# Nanobody variants against the cysteine protease Prp

The target was the ribosomal processing cysteine protease Prp from Filifactor, or possibly one domain of it. All structures and binding effects described here were computed, not measured.

Target sequence: MTKISIIDNHVSKKLQISLEGHSGYADAGEDIVCSAISVLSQAIFNGITEVLKYDISYKVQDGYFYFEIPDSMLKQDSRVKALLDTFVLNLKDLEIQYKDYIKLCIEEVH

Starting nanobody (VHH): QVQLVESGGGLVQAEGSLRLSCLVSGDYDISDTMGWYRQAPGKQREFVARINPFGIISYADSVRGRFTISKDNSKKTLYLQMGSLQPEDTAVYYCRLFGLDDYWGQGTQVTVSS

Modelled complex:
Amino acid sequence: MTKISIIDNHVSKKLQISLEGHSGYADAGEDIVCSAISVLSQAIFNGITEVLKYDISYKVQDGYFYFEIPDSMLKQDSRVKALLDTFVLNLKDLEIQYKDYIKLCIEEVH
Amino acid sequence: QVQLVESGGGLVQAEGSLRLSCLVSGDYDISDTMGWYRQAPGKQREFVARINPFGIISYADSVRGRFTISKDNSKKTLYLQMGSLQPEDTAVYYCRLFGLDDYWGQGTQVTVSS
Repeated sequence: MTKISIIDNHVSKKLQISLEGHSGYADAGEDIVCSAISVLSQAIFNGITEVLKYDISYKVQDGYFYFEIPDSMLKQDSRVKALLDTFVLNLKDLEIQYKDYIKLCIEEVH
Repeated sequence: QVQLVESGGGLVQAEGSLRLSCLVSGDYDISDTMGWYRQAPGKQREFVARINPFGIISYADSVRGRFTISKDNSKKTLYLQMGSLQPEDTAVYYCRLFGLDDYWGQGTQVTVSS
């Protein structure tokens, strides 16, 4: 199961995104669920960093991807919000299609 | 601990070329973004080029087509091939490695004379 966490952290004033684990849908190299999540998350990350030219904190490891978006960036640039809304929209759709393989948690921290 | 050491800077005439190297030492994350930045006297440090964790290369508009960034993971070295150099390219050039942590080299001076 791939766990996807999106935390709107009001203490640190950033949106924190983490993706971890394997979906268990199929073997590595044949897992269309893992591939869909990887392409979507990389597209959003690259949109922010390479198209919009922002530097953001992140970590990439085998089976783990984390990045964070400062609240100030979201407030000042509606294009960043549009990318993140697109990300969430597609993650919710994937979770519905592959409910036994994807867990999406969206939370706020005060 | 990670250290970045730039080399290859110097004095060159306009339209000339230089190749900068950045040697990375220590226990670093090969997935971190590696890039070049520069700071001219009296100006803020500015982006030049980078390679992101997924292999996408980006350039500042002012250097696109003239500069080429590359890396050799076996040598732990980041390169910047600079061509068609102009006096406006005169700056201290810094190597950067960042992800969760943010590391900078000490810089190497590039001076382009007319």

Residues are numbered sequentially along each chain, without an antibody numbering scheme.

The starting binder was modelled across a helix and a neighbouring strand of the target. In CDR2, P53 lay against target F45, Y58 and V60, and F54 against target Q42, F45 and F65. Binder R50, N52, I56 and S58 gathered around target E50. From CDR1 and CDR3, S31, T33, F98 and L100 hydrogen-bonded to target Y58. Binder D29 and R96 formed salt bridges with target K59 and D55, respectively.

## Trial 1

The changes were F to S at position 54 and I to E at position 56. Binder F54 had rested against target Q42, F45 and F65, and binder I56 against target N46 and E50. The pair was predicted to diminish binding sharply, and no reliable binding mode emerged. Serine probably left the aromatic patch uncovered, while glutamate may have repelled target E50.

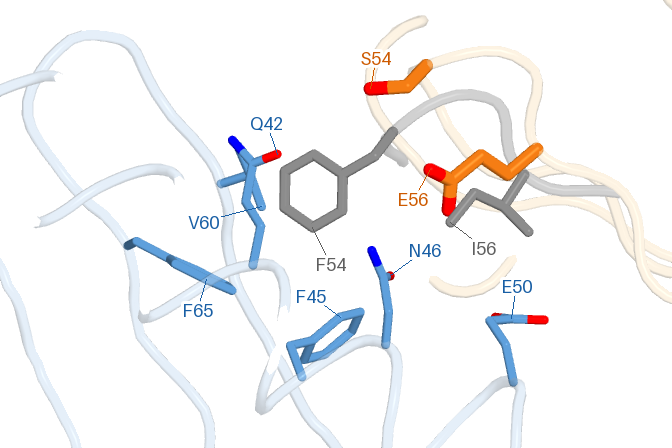
F to S at position 54 and I to E at position 56 on the starting pose, with old side chains gray, new ones orange, and target residues including F45, E50 and F65 blue. The close-ups each come from a single predicted structure, whose polar contacts are dashed; the description keeps to bonds found in a majority of the models.

## Trial 2

This trial combined S to L at position 31 with F to N at position 54. The serine had made a backbone hydrogen bond to target Y58, and the phenylalanine had covered target Q42, F45 and F65. The variant ranked far lower than the start and could not be placed with confidence. Small, polar asparagine was plausibly a poor partner for two aromatic rings, though the leucine may have contributed.

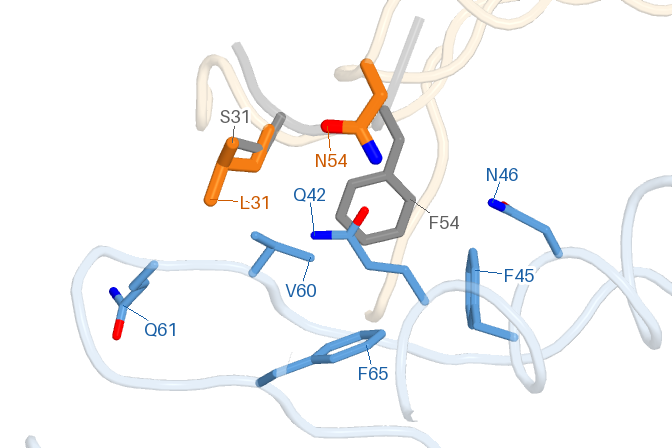
F to N at position 54 and S to L at position 31 on the starting pose, near target F45, V60 and F65.

## Trial 3

R to L at position 50 came with I to T at position 56. The arginine had formed salt bridges with target E50 and D55 and bonded to the T49 backbone; the isoleucine had touched target N46 and E50. Much weaker binding was predicted, with an uncertain orientation. Leucine could supply neither the charge nor the side-chain hydrogen bonds of arginine, a likely cost beside acidic residues.

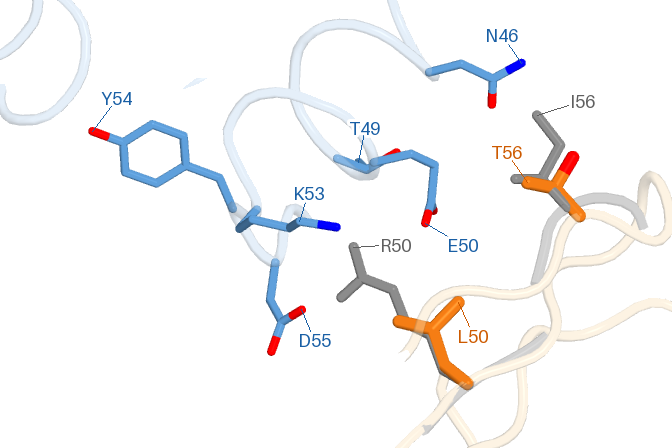
R to L at position 50 and I to T at position 56 on the starting pose, near target N46, T49, E50 and D55.

## Trial 4

Next came R to K at position 50 and F to Y at position 54. The arginine had engaged target T49, E50 and D55, and the phenylalanine target Q42, F45 and F65. These changes were expected to hurt badly, and the complex was poorly defined. Although both were conservative, lysine may have lacked the necessary reach, or the tyrosine hydroxyl may have found no room.

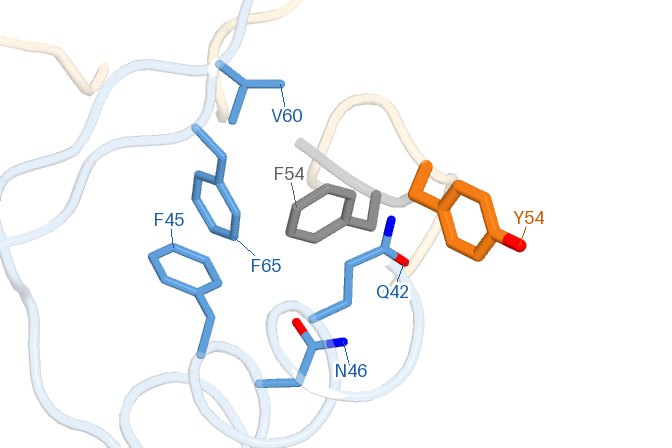
F to Y at position 54 on the starting pose, beside target Q42, F45 and F65.

## Trial 5

The variant carried P to L at position 53 and D to E at position 101. The proline had nestled among target F45, Y58 and V60, whereas the aspartate had no consistent partner. The combination was predicted to be strongly deleterious. No dependable pose was found, perhaps because leucine overfilled the proline's site or altered the CDR2 turn.

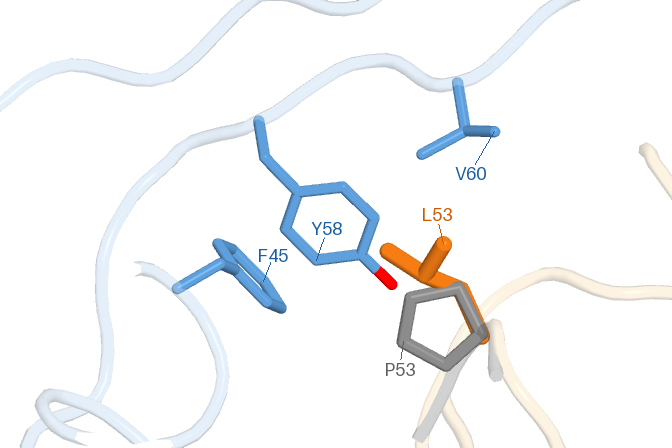
P to L at position 53 on the starting pose, among target F45, Y58 and V60.

## Trial 6

The changes were S to R at position 31 and F to H at position 98. Both old residues had made backbone hydrogen bonds to target Y58, and F98 had also leaned on target D55. The pair was predicted to be about neutral, so the starting design remained the current lead.

Both backbone bonds survived. Binder R31 touched target V60 and formed a salt bridge with D62, and binder H98 hydrogen-bonded to target D55. However, binder R50 lost its salt bridge to D55, so gains and losses may have cancelled.

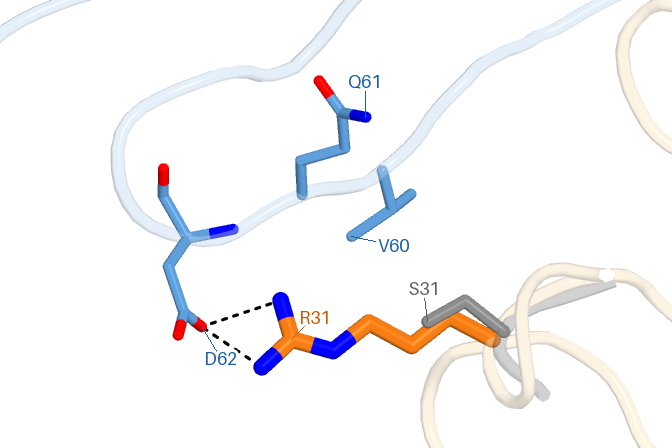
S to R at position 31, with target V60, Q61 and D62.

## Trial 7

S to L at position 31 was paired with P to W at position 53. The serine had bonded to target Y58, and the proline had fitted against target F45, Y58 and V60. The design ranked far lower, with no convincing placement. Tryptophan was probably too large for the proline's site, although the leucine was never tested alone.

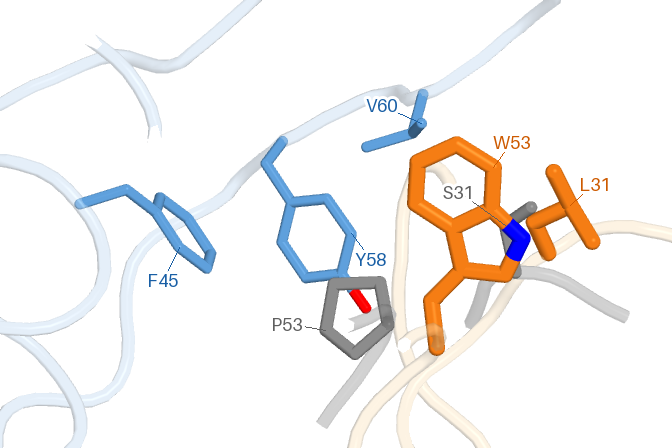
P to W at position 53 and S to L at position 31 on the starting pose, near target F45, Y58 and V60.

## Trial 8

This trial made S to V at position 31 and F to K at position 98. Each old residue had a backbone hydrogen bond to target Y58, and the phenylalanine ring had lain against target D55. The variant was predicted to bind more tightly and became the current lead.

Binder K98 kept the backbone bond and added a hydrogen bond to target S57. V31 had no persistent contact, and binder R50 lost its salt bridge to target D55. Lysine may have suited this polar, acidic surface better than phenylalanine, but its effect could not be separated from the valine's.

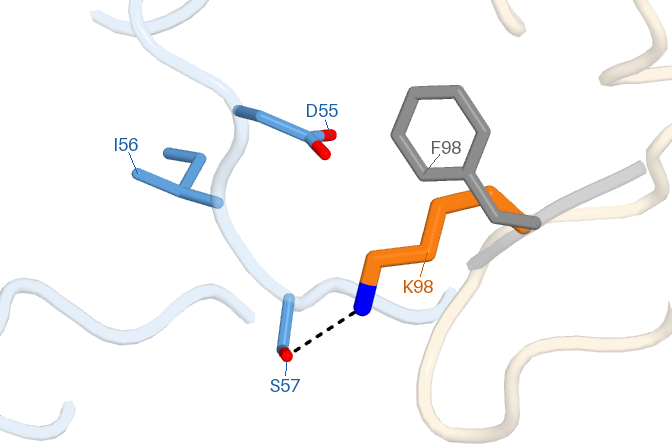
F to K at position 98, with target D55, I56 and S57.

## Trial 9

The changes were T to P at position 33 and P to A at position 53. The threonine had touched and hydrogen-bonded to target Y58, and P53 had contacted target F45, Y58 and V60. They were predicted to diminish binding greatly, leaving the interface unresolved. Proline lacks threonine's hydroxyl and backbone NH, and alanine probably filled the hydrophobic site less well.

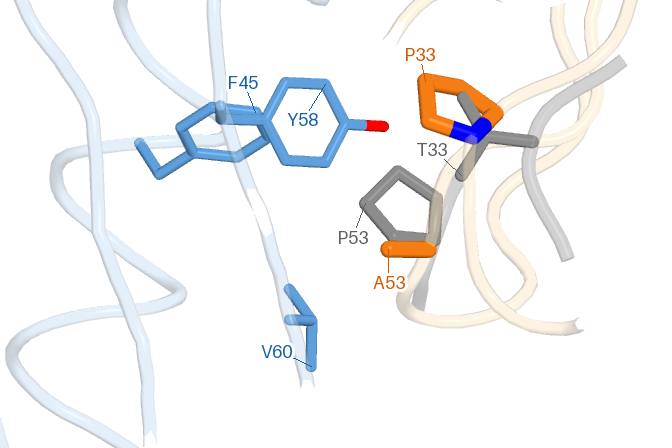
P to A at position 53 and T to P at position 33, with target F45, Y58 and V60.

## Trial 10

In CDR3, K to S at position 98 accompanied G to V at position 99. The lysine had hydrogen-bonded to target S57 and Y58, and the glycine had paired backbone to backbone with Y58. The result ranked far below the current lead and had no trustworthy pose. Branched valine may have distorted the backbone pairing, and serine may have been too short to reach S57.

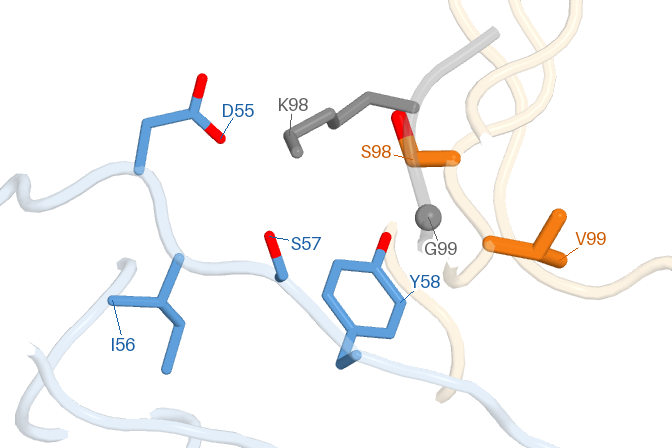
K to S at position 98 and G to V at position 99, with target D55, S57 and Y58.

## Trial 11

P to K at position 53 was tried with L to I at position 100. The proline had sat among target F45, Y58 and V60. The leucine had paired with the target Y58 backbone and lain against Y58, K59 and Y66. The changes were expected to hurt severely, and placement was uncertain. A charge in the hydrophobic site was a likely cause, though isoleucine's branching near the backbone could also have interfered.

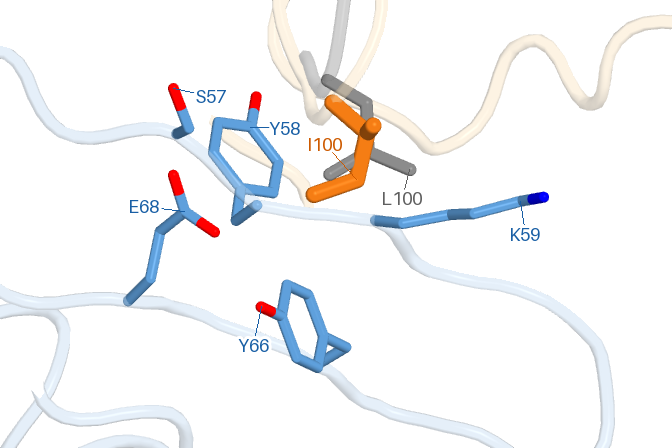
L to I at position 100, with target Y58, K59 and Y66.

## Trial 12

The variant had T to V at position 33 and P to F at position 53. The threonine had hydrogen-bonded to target Y58, which the proline had touched along with F45 and V60. It was predicted to bind far more weakly, without a clear binding mode. Valine removed a hydroxyl, and phenylalanine probably crowded the target's rings.

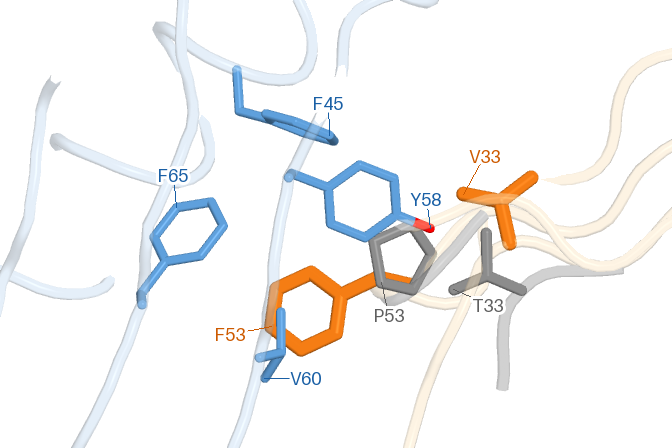
P to F at position 53 and T to V at position 33, with target F45, Y58, V60 and F65.

## Trial 13

In CDR1, the changes were I to S at position 30 and D to L at position 32. Neither old residue had held a lasting contact with the target. The pair was predicted to boost binding, and both were carried forward in the current lead.

Binder S30 met target K59 and hydrogen-bonded to the V60 backbone, while L32 only grazed target Y58. Elsewhere, binder D29 gained a backbone hydrogen bond to target Q61, V31 paired backbones with target V60, and K98 settled against target D55. This suggested that CDR1 had seated more closely along the strand, through either change or both.

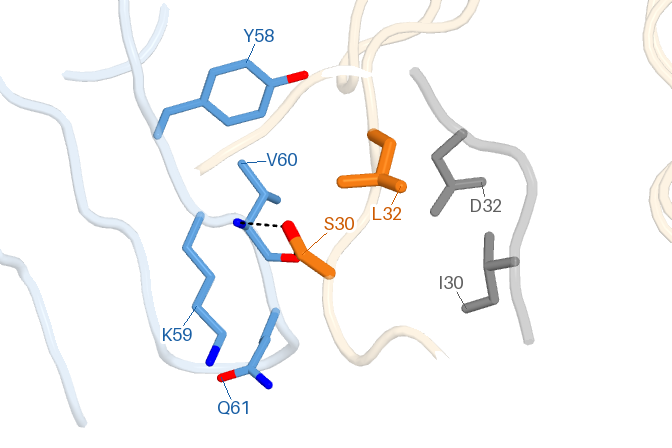
I to S at position 30 and D to L at position 32 on the variant's pose, with target Y58, K59, V60 and Q61.

## Trial 14

M to W at position 34 came with L to F at position 100. The methionine had no regular target contact; the leucine had covered target Y58, K59 and Y66 and bonded to the Y58 backbone. The pair was predicted to be highly deleterious, and no reliable complex resulted. Tryptophan may have disturbed the nanobody's own core, or the rigid phenyl ring may have fitted the strand poorly.

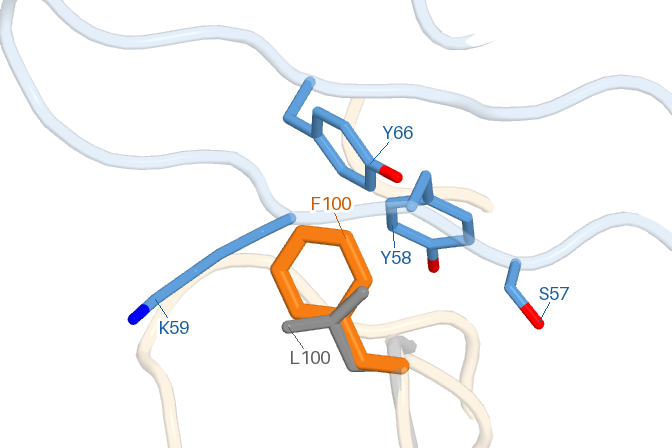
L to F at position 100 on the earlier design's pose, beside target Y58, K59 and Y66.

## Trial 15

The changes were V to W at position 31 and F to I at position 54. The valine had touched target V60 and paired with its backbone, and the phenylalanine had contacted target Q42, F45, V60 and F65. The design ranked much lower, and its position on the target was unclear. Isoleucine probably could not reproduce the flat ring's fit, while tryptophan may have displaced CDR1.

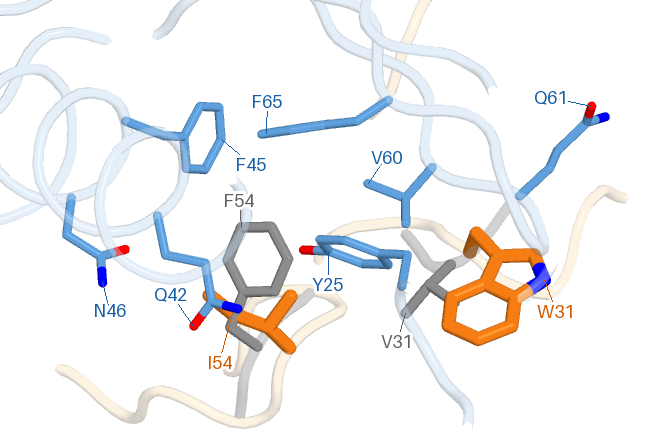
F to I at position 54 and V to W at position 31, with target Q42, F45, V60 and F65.

## Trial 16

This trial joined I to T at position 56 with L to M at position 100. The isoleucine had rested on target N46 and E50, and the leucine on target Y58, K59 and Y66, with a backbone bond to Y58. The changes were expected to help, and the variant became the current lead.

Binder T56 hydrogen-bonded to target N46 while still touching E50. M100 kept the leucine's contacts and also reached target S57, although binder K98 no longer lay against target D55. Either the added hydroxyl or methionine's flexibility could explain the gain. The same threonine had appeared in trial 3, which suggested that replacing R50 had been the main problem there.

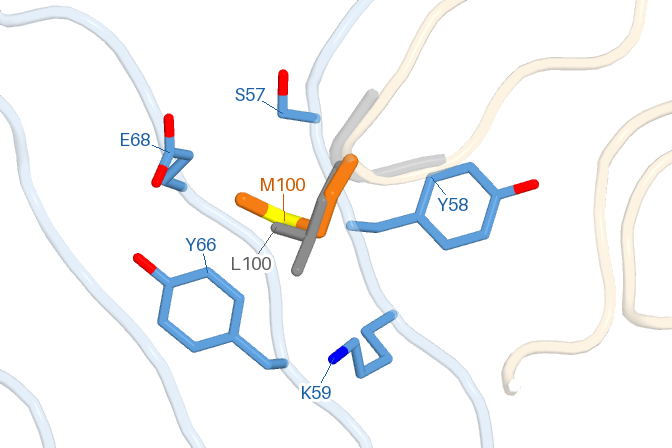
L to M at position 100, with target S57, Y58, K59 and Y66.

## Trial 17

The changes were L to S at position 32 and R to K at position 96. The leucine had brushed target Y58, and the arginine had formed a salt bridge with target D55. The variant was predicted to bind much more weakly.

Binder S32 still skimmed Y58, but K96 held no stable contact. Binder K98 took up a salt bridge with target D55 and leaned on Y58, while binder R50 came near the like-charged target K53. In CDR1, D29 lost its bonds to target K59 and Q61, and S30 lost contact with K59. Either change may have shifted the binder enough to loosen CDR1.

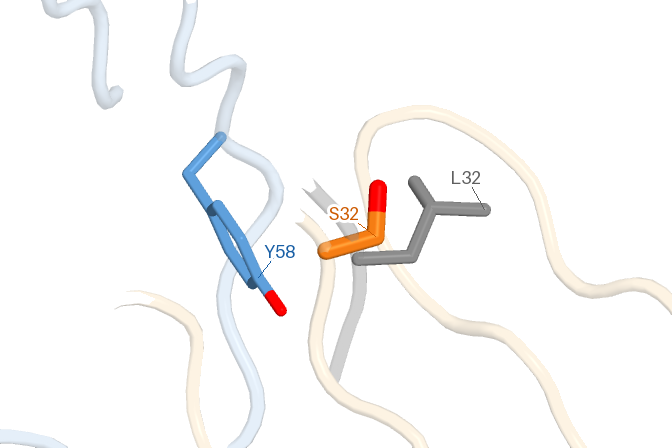
L to S at position 32, with target Y58.

## The resulting design

The best design came from trial 16. It ranked far higher than the start, with a confidently predicted interface. It carried I to S at position 30, S to V at 31, D to L at 32, I to T at 56, F to K at 98 and L to M at 100.

Final sequence: QVQLVESGGGLVQAEGSLRLSCLVSGDYDSVLTMGWYRQAPGKQREFVARINPFGTISYADSVRGRFTISKDNSKKTLYLQMGSLQPEDTAVYYCRLKGMDDYWGQGTQVTVSS

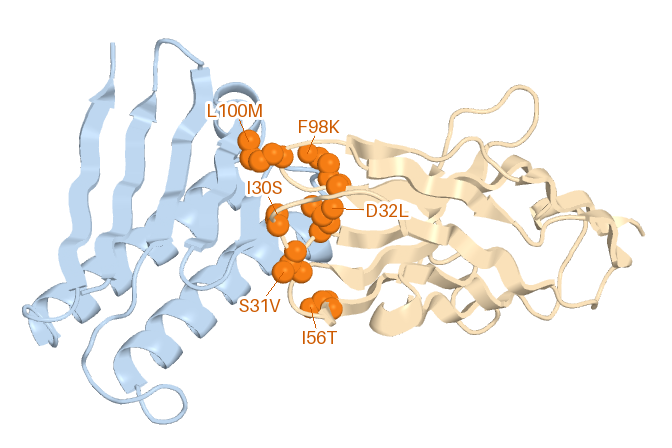
The whole final complex, with the target pale blue, the binder pale orange and side chains that differ from the start as orange spheres.

## What the target wants from a binder

The predictions favored backbone hydrogen bonds along the target strand from Y58 to Q61, made by CDR1 and by binder positions 98 to 100. The preferred design had an acid at 29 for target K59, small hydroxyl side chains at 30 and 33, and aliphatic ones at 31 and 32. In CDR3 it had lysine at 98, glycine at 99 and a flexible hydrophobic side chain at 100.

Against target F45, Y58, V60 and F65, they favored compact proline at binder position 53 and phenylalanine at 54. For target E50 and D55, they favored arginines at 50 and 96, with small hydrogen-bonding side chains at 52, 56 and 58 around target N46 and E50.

The predictions argued against replacing binder P53 or F54 with any residue tried, exchanging either arginine even for lysine, or adding bulk at 34 and 99 or a ring at 100. Because every trial changed two positions, these preferences for single residues remain inferences.